Biochemist: A helix-borne tryptophan sits among acidic and greasy residues at the site this nanobody faces. The target is a DUF6415 family natural product biosynthesis protein from Streptomyces, possibly just one domain.

Target: MEQETGTGSVDSLLGEAFDAGRQHVPHERFVDLDKLLREEIDRLVPMVEQLAGSSSIKYRSREWYACDNALLSADYAKSFRLPDFGPTACALQVAELARRIRELQKVLREVGGVQP

Starting nanobody: QVQLVESGGGLVQAGGSLTLSCVASGRTISDYTMGWFRQAPGKEREFVAAISPVTGRTNYADSVKGRFTISRDDAKNTVYLQMNSLKPEETAVYYCAAKRGGFVSPYQDDYDYWGQGTQVTVSS

Modelled complex:
Amino acid sequence: MEQETGTGSVDSLLGEAFDAGRQHVPHERFVDLDKLLREEIDRLVPMVEQLAGSSSIKYRSREWYACDNALLSADYAKSFRLPDFGPTACALQVAELARRIRELQKVLREVGGVQP
Amino acid sequence: QVQLVESGGGLVQAGGSLTLSCVASGRTISDYTMGWFRQAPGKEREFVAAISPVTGRTNYADSVKGRFTISRDDAKNTVYLQMNSLKPEETAVYYCAAKRGGFVSPYQDDYDYWGQGTQVTVSS
């Protein structure tokens, strides 16, 4: 599957991740989702770090804390590995990664004016 | 409230190695970005390195990149700075600092808690 760089491709990925608990999903697909979601987090984290360090963000503003908290939450989500089995546990993990992506995107869009 | 105590400073010859430790108390550092800053006589305090909680993302000053390594052991509530290939211009008081959150900030004003510092002297 070719990955688009626009929001449509990432939106489809997030939709699949959020729906995975309500579908029969083979474990191989959970592995693929987990990899793709982690790659997207790794793409967005440096962008949020650059935003948090930029002169356009006032120190200890609501915007600064939004960046800082999004980075911490992403760290926590990435610290858990995809379970080796158990579709409910896998679905919870990929949904958590997807929520972190939405939070990072929201910060970039609303604080930085950057299209993720 | 976080209290920070540095140790491991001392006299070392140029090209030598030294490891600094910073032990935190009062709270676990599990949600804290930990940093090292240094201040040479007559100079402003400058950023050396920082490490995020949880996944350990790092940021290094350009002047130390490749020679210094920051690490953390949350079970011991301790952060380390391994310094290799030391240069005389790195003689300074080294400070451990902590801020809550995931941004590995190079800015001293972002850090809320500070240690007393440990002296590192690099002889030529």
């Amino acid at each position: 599957m070719e990955q688009e760089t626009g929001t449509g491709s990432v939106d489809s990925l997030l939709g699949e991740a959020f729906d995975a608990g309500r579908q029969h999903v083979p474990h191989e697909r959970f592995v693929d989702l987990d990899k793709l979601l982690r790659e997207e987090i790794d793409r967005l984290v440096p962008m949020v770090e650059q935003l948090a360090g930029s002169s356009s963000i006032k120190y200890r503003s609501r915007e600064w804390y939004a960046c800082d908290n999004a980075l911490l939450s992403a760290d926590y989500a990435k610290s858990f590995r995809l379970p080796d089995f158990g579709p409910t546990a896998c679905a919870l993990q990929v949904a958590e990664l997807a929520r972190r992506i939405r939070e990072l995107q929201k910060v970039l869009r609303e604080v930085g004016g950057v299209q993720p | 409230q976080v209290q920070l105590v540095e140790s491991g400073g001392g006299l070392v010859q140029a090209g030598g190695s030294l490891t600094l430790s910073c032990v935190a108390s009062g709270r676990t550092i599990s949600d804290y970005t930990m940093g090292w800053f240094r201040q040479a006589p007559g100079k402003e305090r400058e950023f050396v390195a920082a490490i995020s909680p949880v996944t350990g993302r790092t940021n290094y000053a350009d002047s130390v990149k490749g020679r210094f390594t920051i690490s953390r052991d949350d079970a011991k509530n301790t952060v380390y700075l391994q310094m290799n290939s030391l240069k005389p211009e790195e003689t300074a008081v080294y400070y451990c600092a902590a801020k809550r959150g995931g941004f590995v900030s190079p800015y001293q004003d972002d850090y809320d808690y500070w240690g007393q510092g440990t002296q590192v002297t690099v002889s030529s």

Structural biologist: Nothing here is measured: the structures and all effects on binding are computed predictions. Numbering runs sequentially along each chain, without an antibody scheme.

Biochemist: What does Asp110Glu do in the binder's CDR3, where the aspartate rests against the target's Tyr59 and Trp64?

Structural biologist: It scores about level with the starting design, which remains our reference, the best so far. Glutamate keeps both contacts and adds a hydrogen bond to Trp64, to no evident benefit.

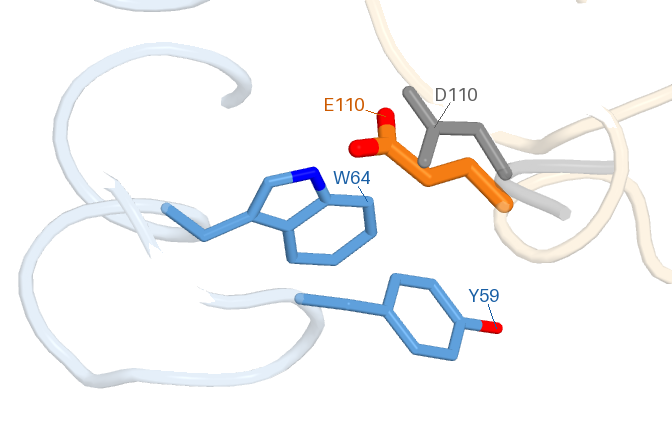
Asp110Glu beside the target's Tyr59 and Trp64, with the old side chain gray, the new one orange and target residues blue. Each close-up shows one of several predicted models, with close polar atoms joined by dashes; only those that persist from model to model count as bonds in the text.

Biochemist: And Asp110Tyr, between those same aromatics?

Structural biologist: That comes out ahead in the prediction and becomes the reference. Tyrosine lies against the target's Trp64 and hydrogen-bonds to its Ala52 backbone. The binder's Asp31 and Phe103 also gain contacts, with target Leu72 and Glu49 respectively. An uncharged side chain probably suits this aromatic patch better than a carboxylate, which is costly to shield from water.

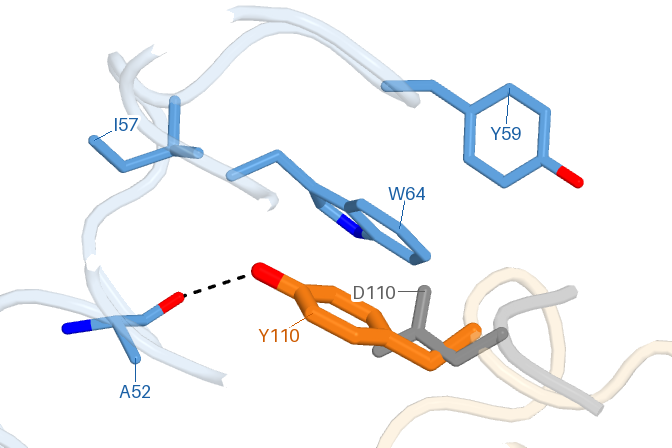
Asp110Tyr with the target's Ala52, Ile57, Tyr59 and Trp64.

Biochemist: In CDR2, the binder's Ser52 only grazes the target's Asp75. How does Ser52Gly fare?

Structural biologist: It scores above the reference and is carried forward. Glycine makes no lasting target contact, and the binder's Phe103 loses touch with target Leu71, so the contacts don't explain the gain. Perhaps the loop settles more easily.

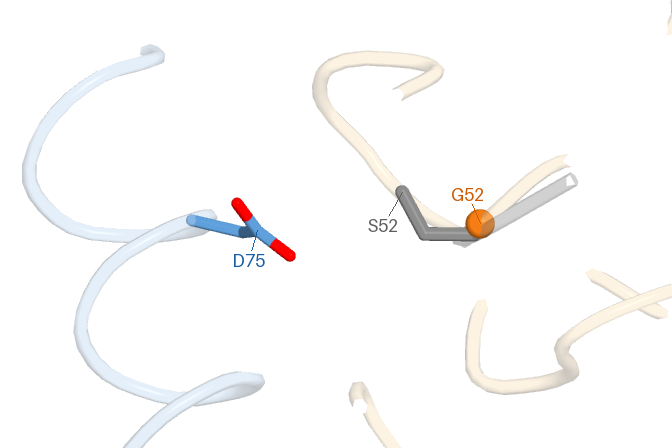
Ser52Gly near the target's Asp75.

Biochemist: Thr55Ser? The threonine both presses against the target's Asp75 and hydrogen-bonds to it.

Structural biologist: The variant falls far behind in the prediction. Serine preserves the hydrogen bond but not the packing, suggesting that threonine's methyl group matters for a snug fit.

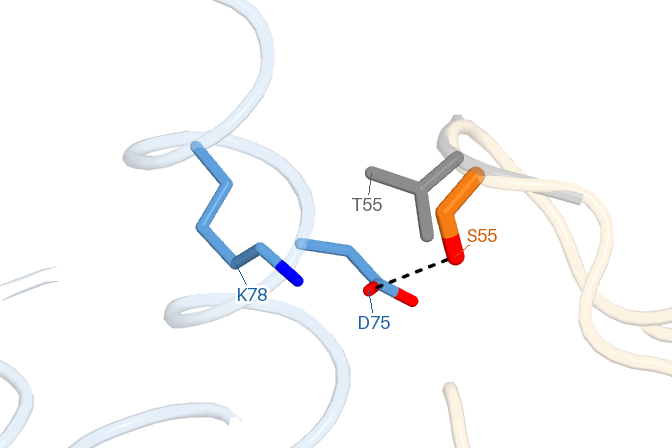
Thr55Ser with the target's Asp75 and Lys78.

Biochemist: What about Pro53Thr, where the binder's proline leans on the target's Leu72?

Structural biologist: It scores far below the reference. The complex has no reliable predicted arrangement, so I can't describe new contacts. A hydroxyl may be unwelcome beside that leucine.

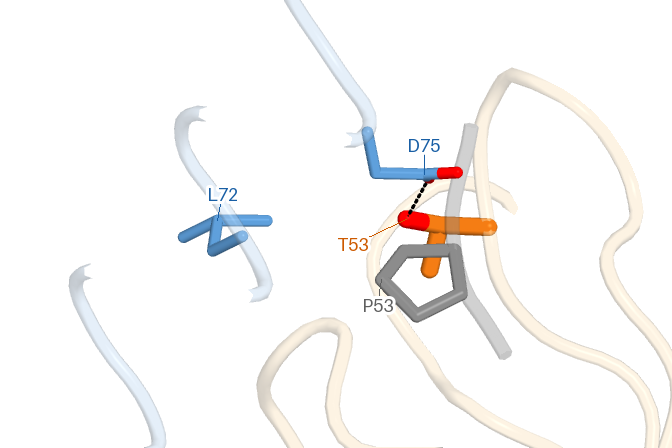
Pro53Thr with the target's Leu72 and Asp75.

Biochemist: Next door, Val54 sits against the target's Asp75 and Tyr76. What happens with Val54Tyr?

Structural biologist: It comes out far ahead in the prediction, giving us a new reference. The ring spans the target's Leu72, Asp75, Tyr76 and Ser79, and the binder's Thr55 now reaches target Lys78. Binder Asp31 gives up its hydrogen bond and packing with Tyr76, but broader coverage of the helix apparently outweighs that.

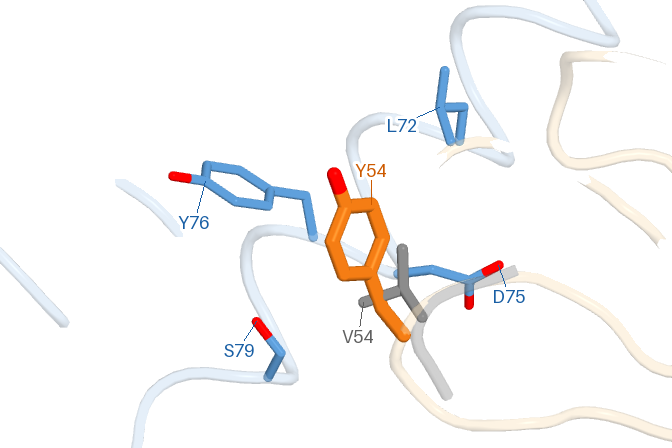
Val54Tyr with the target's Leu72, Asp75, Tyr76 and Ser79.

Biochemist: The binder's Arg57 touches the target's Val45 and forms salt bridges with Glu49 and Asp75. How does Arg57Lys compare?

Structural biologist: Lysine scores below arginine. Of those contacts, only the Glu49 bridge survives, and neighboring ones rearrange, with binder Pro53 leaving target Leu72. Arginine's broad guanidinium group can probably serve two carboxylates where lysine's single amine cannot.

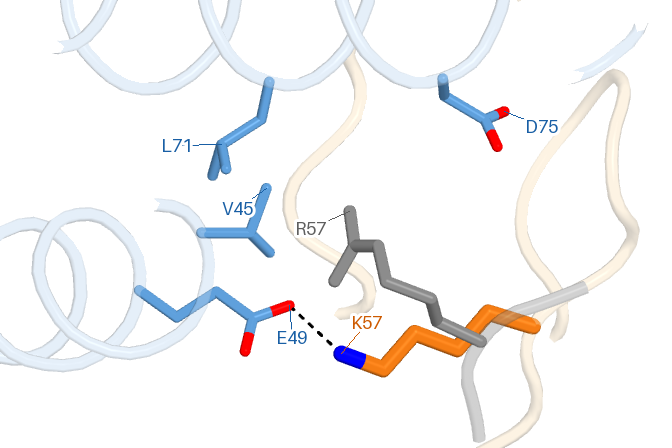
Arg57Lys with the target's Val45, Glu49, Leu71 and Asp75.

Biochemist: Back in CDR3, what of Phe103Tyr? The ring contacts the target's Glu49, Ala52, Gly53 and Trp64, while the backbone hydrogen-bonds to Asp68.

Structural biologist: The prediction hardly moves, so phenylalanine stays. Tyrosine loses the Trp64 contact and retains the rest. Its hydroxyl seems tolerated but finds no hydrogen-bonding partner on the target.

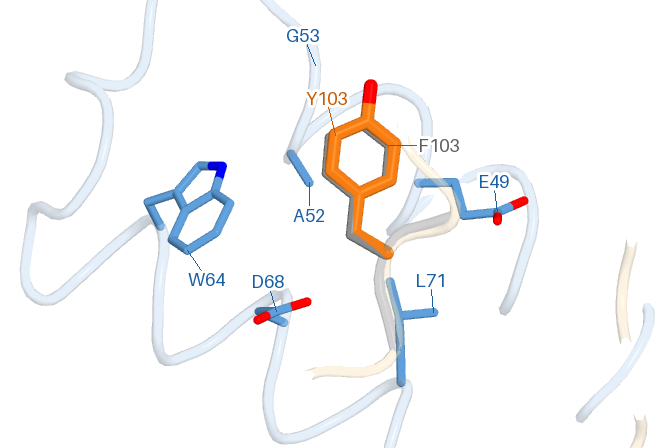
Phe103Tyr with the target's Glu49, Ala52, Gly53, Trp64, Asp68 and Leu71.

Biochemist: And Gly101Tyr, where the binder just brushes the target's Asp68 and Leu72?

Structural biologist: That lands far behind in the prediction. The tyrosine merely skims Leu72, and the nanobody shifts position. Despite some new contacts, its Arg57 loses the bridge to target Asp75, its Pro53 leaves Leu72, and its Lys99 leaves Trp64. There is probably no room for a ring in the original pose.

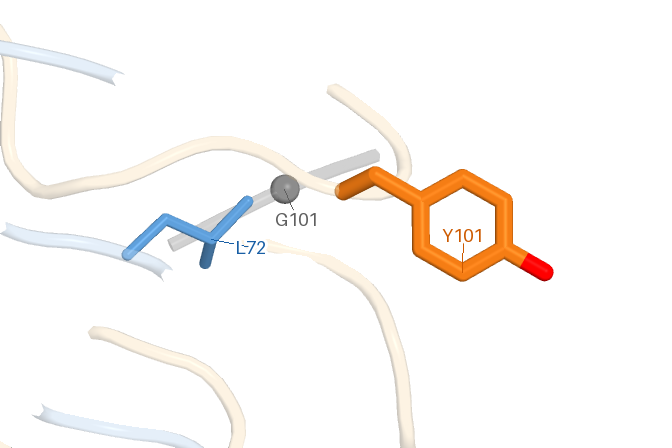
Gly101Tyr near the target's Leu72, with the old binder laid onto the new pose.

Biochemist: The binder's Gly102 hydrogen-bonds through its backbone to the target's Asp68, including a backbone-to-backbone bond. What does Gly102Ala do?

Structural biologist: It scores below the reference. Alanine touches the target's Leu71, Leu72 and Asp75, but its bonds to Asp68 are gone, and binder Arg57 loses target Val45 and Asp75. Even a methyl seems to hold the loop off the helix.

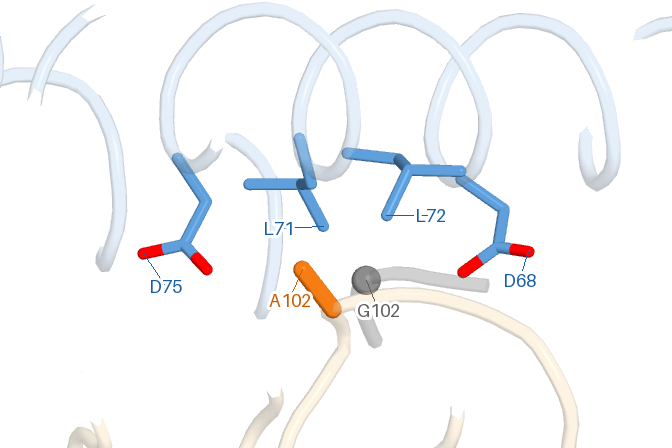
Gly102Ala with the target's Asp68, Leu71, Leu72 and Asp75.

Biochemist: And Gly102Leu, replacing that same partner of Asp68?

Structural biologist: It comes out far behind in the prediction, with no trustworthy placement of the binder. Together with alanine, that suggests the close backbone approach leaves no space for a side chain.

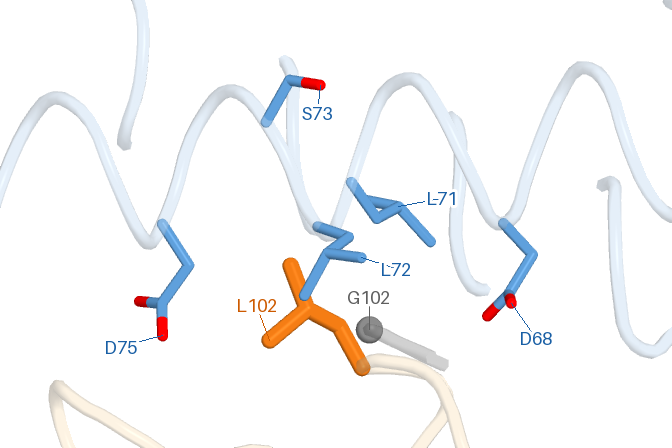
Gly102Leu with the target's Asp68, Leu71, Leu72, Ser73 and Asp75.

Biochemist: In the current reference, Tyr110 rests on the target's Tyr59 and Trp64, with a backbone hydrogen bond to Tyr59. What about Tyr110Val?

Structural biologist: The two score about the same, and tyrosine is kept. Valine lacks the hydrogen bond but still meets both aromatics, while binder Tyr107 settles against target Gly53. A ring appears unnecessary at position 110.

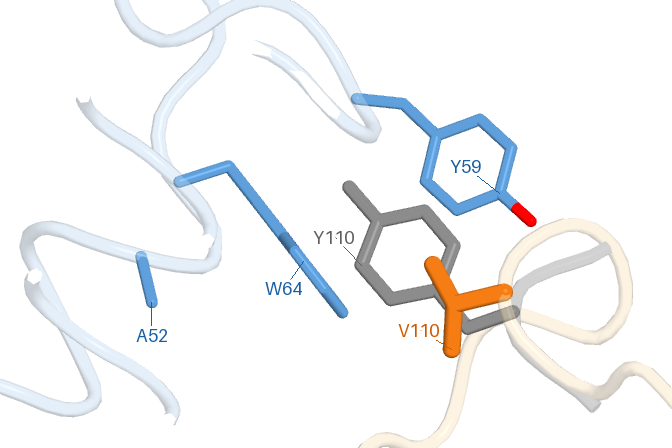
Tyr110Val with the target's Ala52, Tyr59 and Trp64.

Biochemist: Pro53Ile again replaces the proline lying against the target's Leu72. Where does it land?

Structural biologist: Roughly level with the reference, which stands. Isoleucine only grazes the target's Leu72 and Asp75. Binder Tyr54 and Thr55 gain backbone hydrogen bonds to Asp75, while Arg57 loses its bridge there. Since isoleucine and threonine are both beta-branched, threonine's trouble may be polarity rather than the missing proline ring.

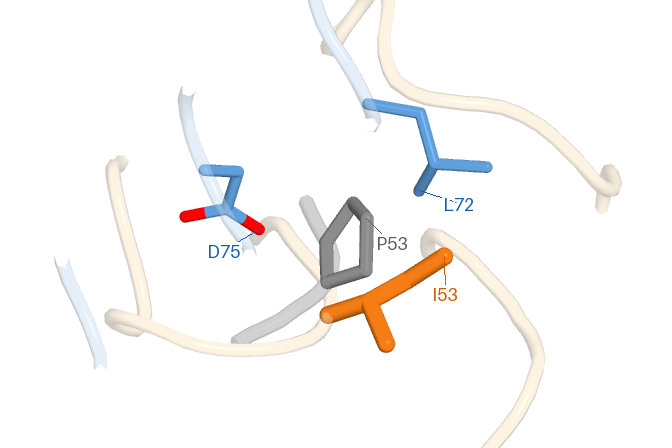
Pro53Ile with the target's Leu72 and Asp75.

Biochemist: What about Tyr54Leu, given that the tyrosine covers the target's Leu72, Asp75, Tyr76 and Ser79?

Structural biologist: Leucine scores far below it. Only the Asp75 and Tyr76 contacts remain, the same pair valine had. Hydrophobicity alone seems insufficient without the ring's reach.

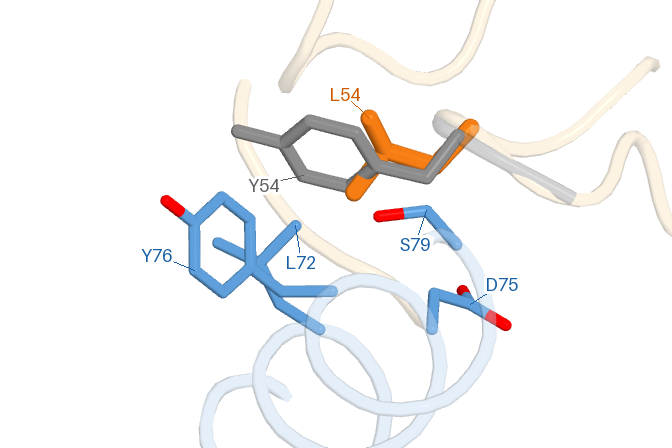
Tyr54Leu with the target's Leu72, Asp75, Tyr76 and Ser79.

Biochemist: CDR3's Tyr107 now makes only glancing contact with the target's Gly53. Does Tyr107His matter?

Structural biologist: The prediction is essentially unchanged, and the reference holds. Histidine has no persistent contact with the target, so this position probably contributes little.

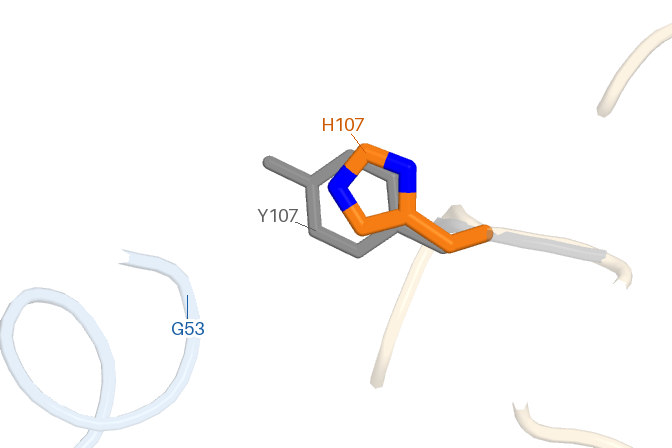
Tyr107His near the target's Gly53.

Biochemist: And Phe103Leu, where the ring meets the target's Glu49, Ala52, Gly53 and Trp64?

Structural biologist: It scores on a par with phenylalanine and isn't adopted. Leucine trades Gly53 for packing against the target's Asp68 and Leu71, and keeps the backbone hydrogen bond to Asp68. This spot seems to accept aliphatic and aromatic bulk alike.

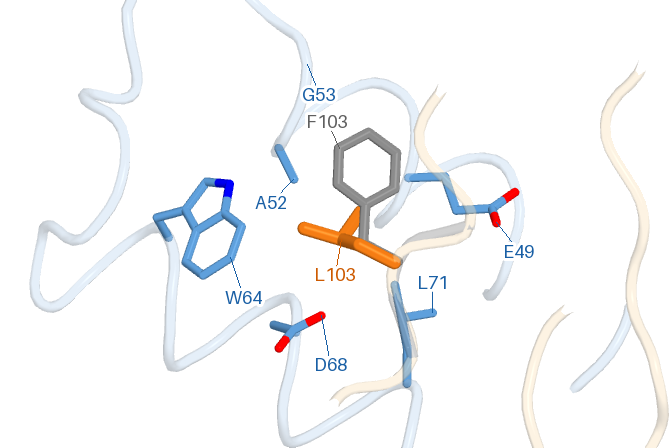
Phe103Leu with the target's Glu49, Ala52, Gly53, Trp64, Asp68 and Leu71.

Biochemist: How about Tyr110Leu, against the target's Tyr59 and Trp64?

Structural biologist: It is about even in the prediction, so tyrosine remains. Leucine touches both aromatics, and its backbone bonds to the target's Arg60 instead of Tyr59. With valine, it suggests that tyrosine's edge over aspartate comes from offering uncharged, hydrophobic surface.

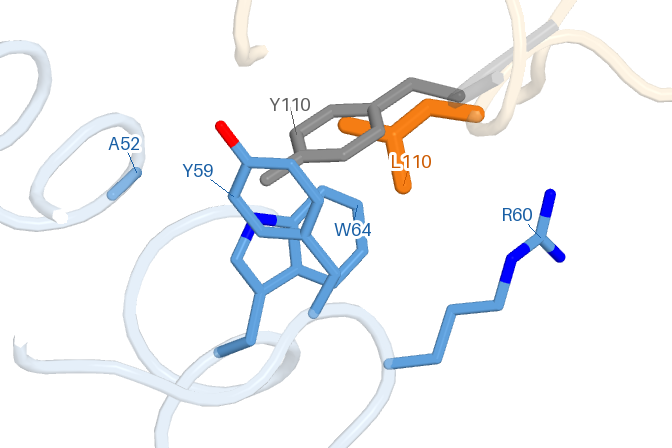
Tyr110Leu with the target's Ala52, Tyr59, Arg60 and Trp64.

Biochemist: Which design is best overall?

Structural biologist: The one carrying Ser52Gly, Val54Tyr and Asp110Tyr. It scores far above the start, with a confidently predicted interface.

Its sequence: QVQLVESGGGLVQAGGSLTLSCVASGRTISDYTMGWFRQAPGKEREFVAAIGPYTGRTNYADSVKGRFTISRDDAKNTVYLQMNSLKPEETAVYYCAAKRGGFVSPYQDYYDYWGQGTQVTVSS

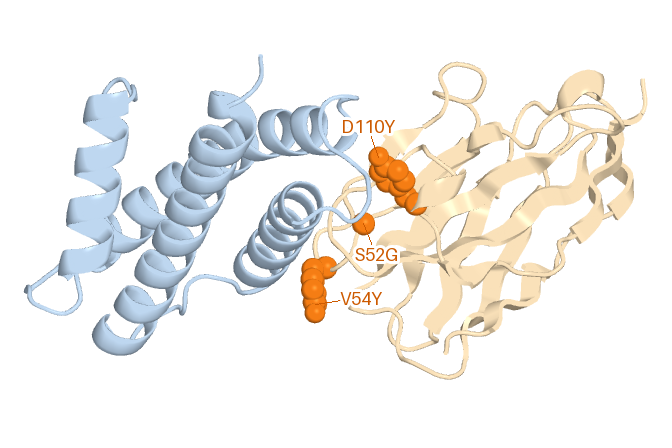
The whole final complex, with the target pale blue, the binder pale orange and side chains that differ from the start as orange spheres.

Biochemist: So what does this target want from a binder?

Structural biologist: In CDR2, the predictions favor tyrosine at 54 to cover the target helix from Leu72 to Ser79, threonine at 55 against Asp75, and arginine at 57 bridging Glu49 and Asp75. They also prefer glycine to serine at 52, and nonpolar proline or isoleucine at 53.

In CDR3, they favor glycines at 101 and 102, the latter bonding to the target's Asp68, with hydrophobic residues near its Trp64: phenylalanine, tyrosine or leucine at 103, and tyrosine, valine or leucine at 110. The binder's Lys99 and Asp112 form salt bridges with target Asp68 and Arg60, though neither is varied here.

The predictions argue against bulk at 101, a side chain at 102, threonine at 53, smaller residues at 54 or 55, lysine at 57 and an acid at 110.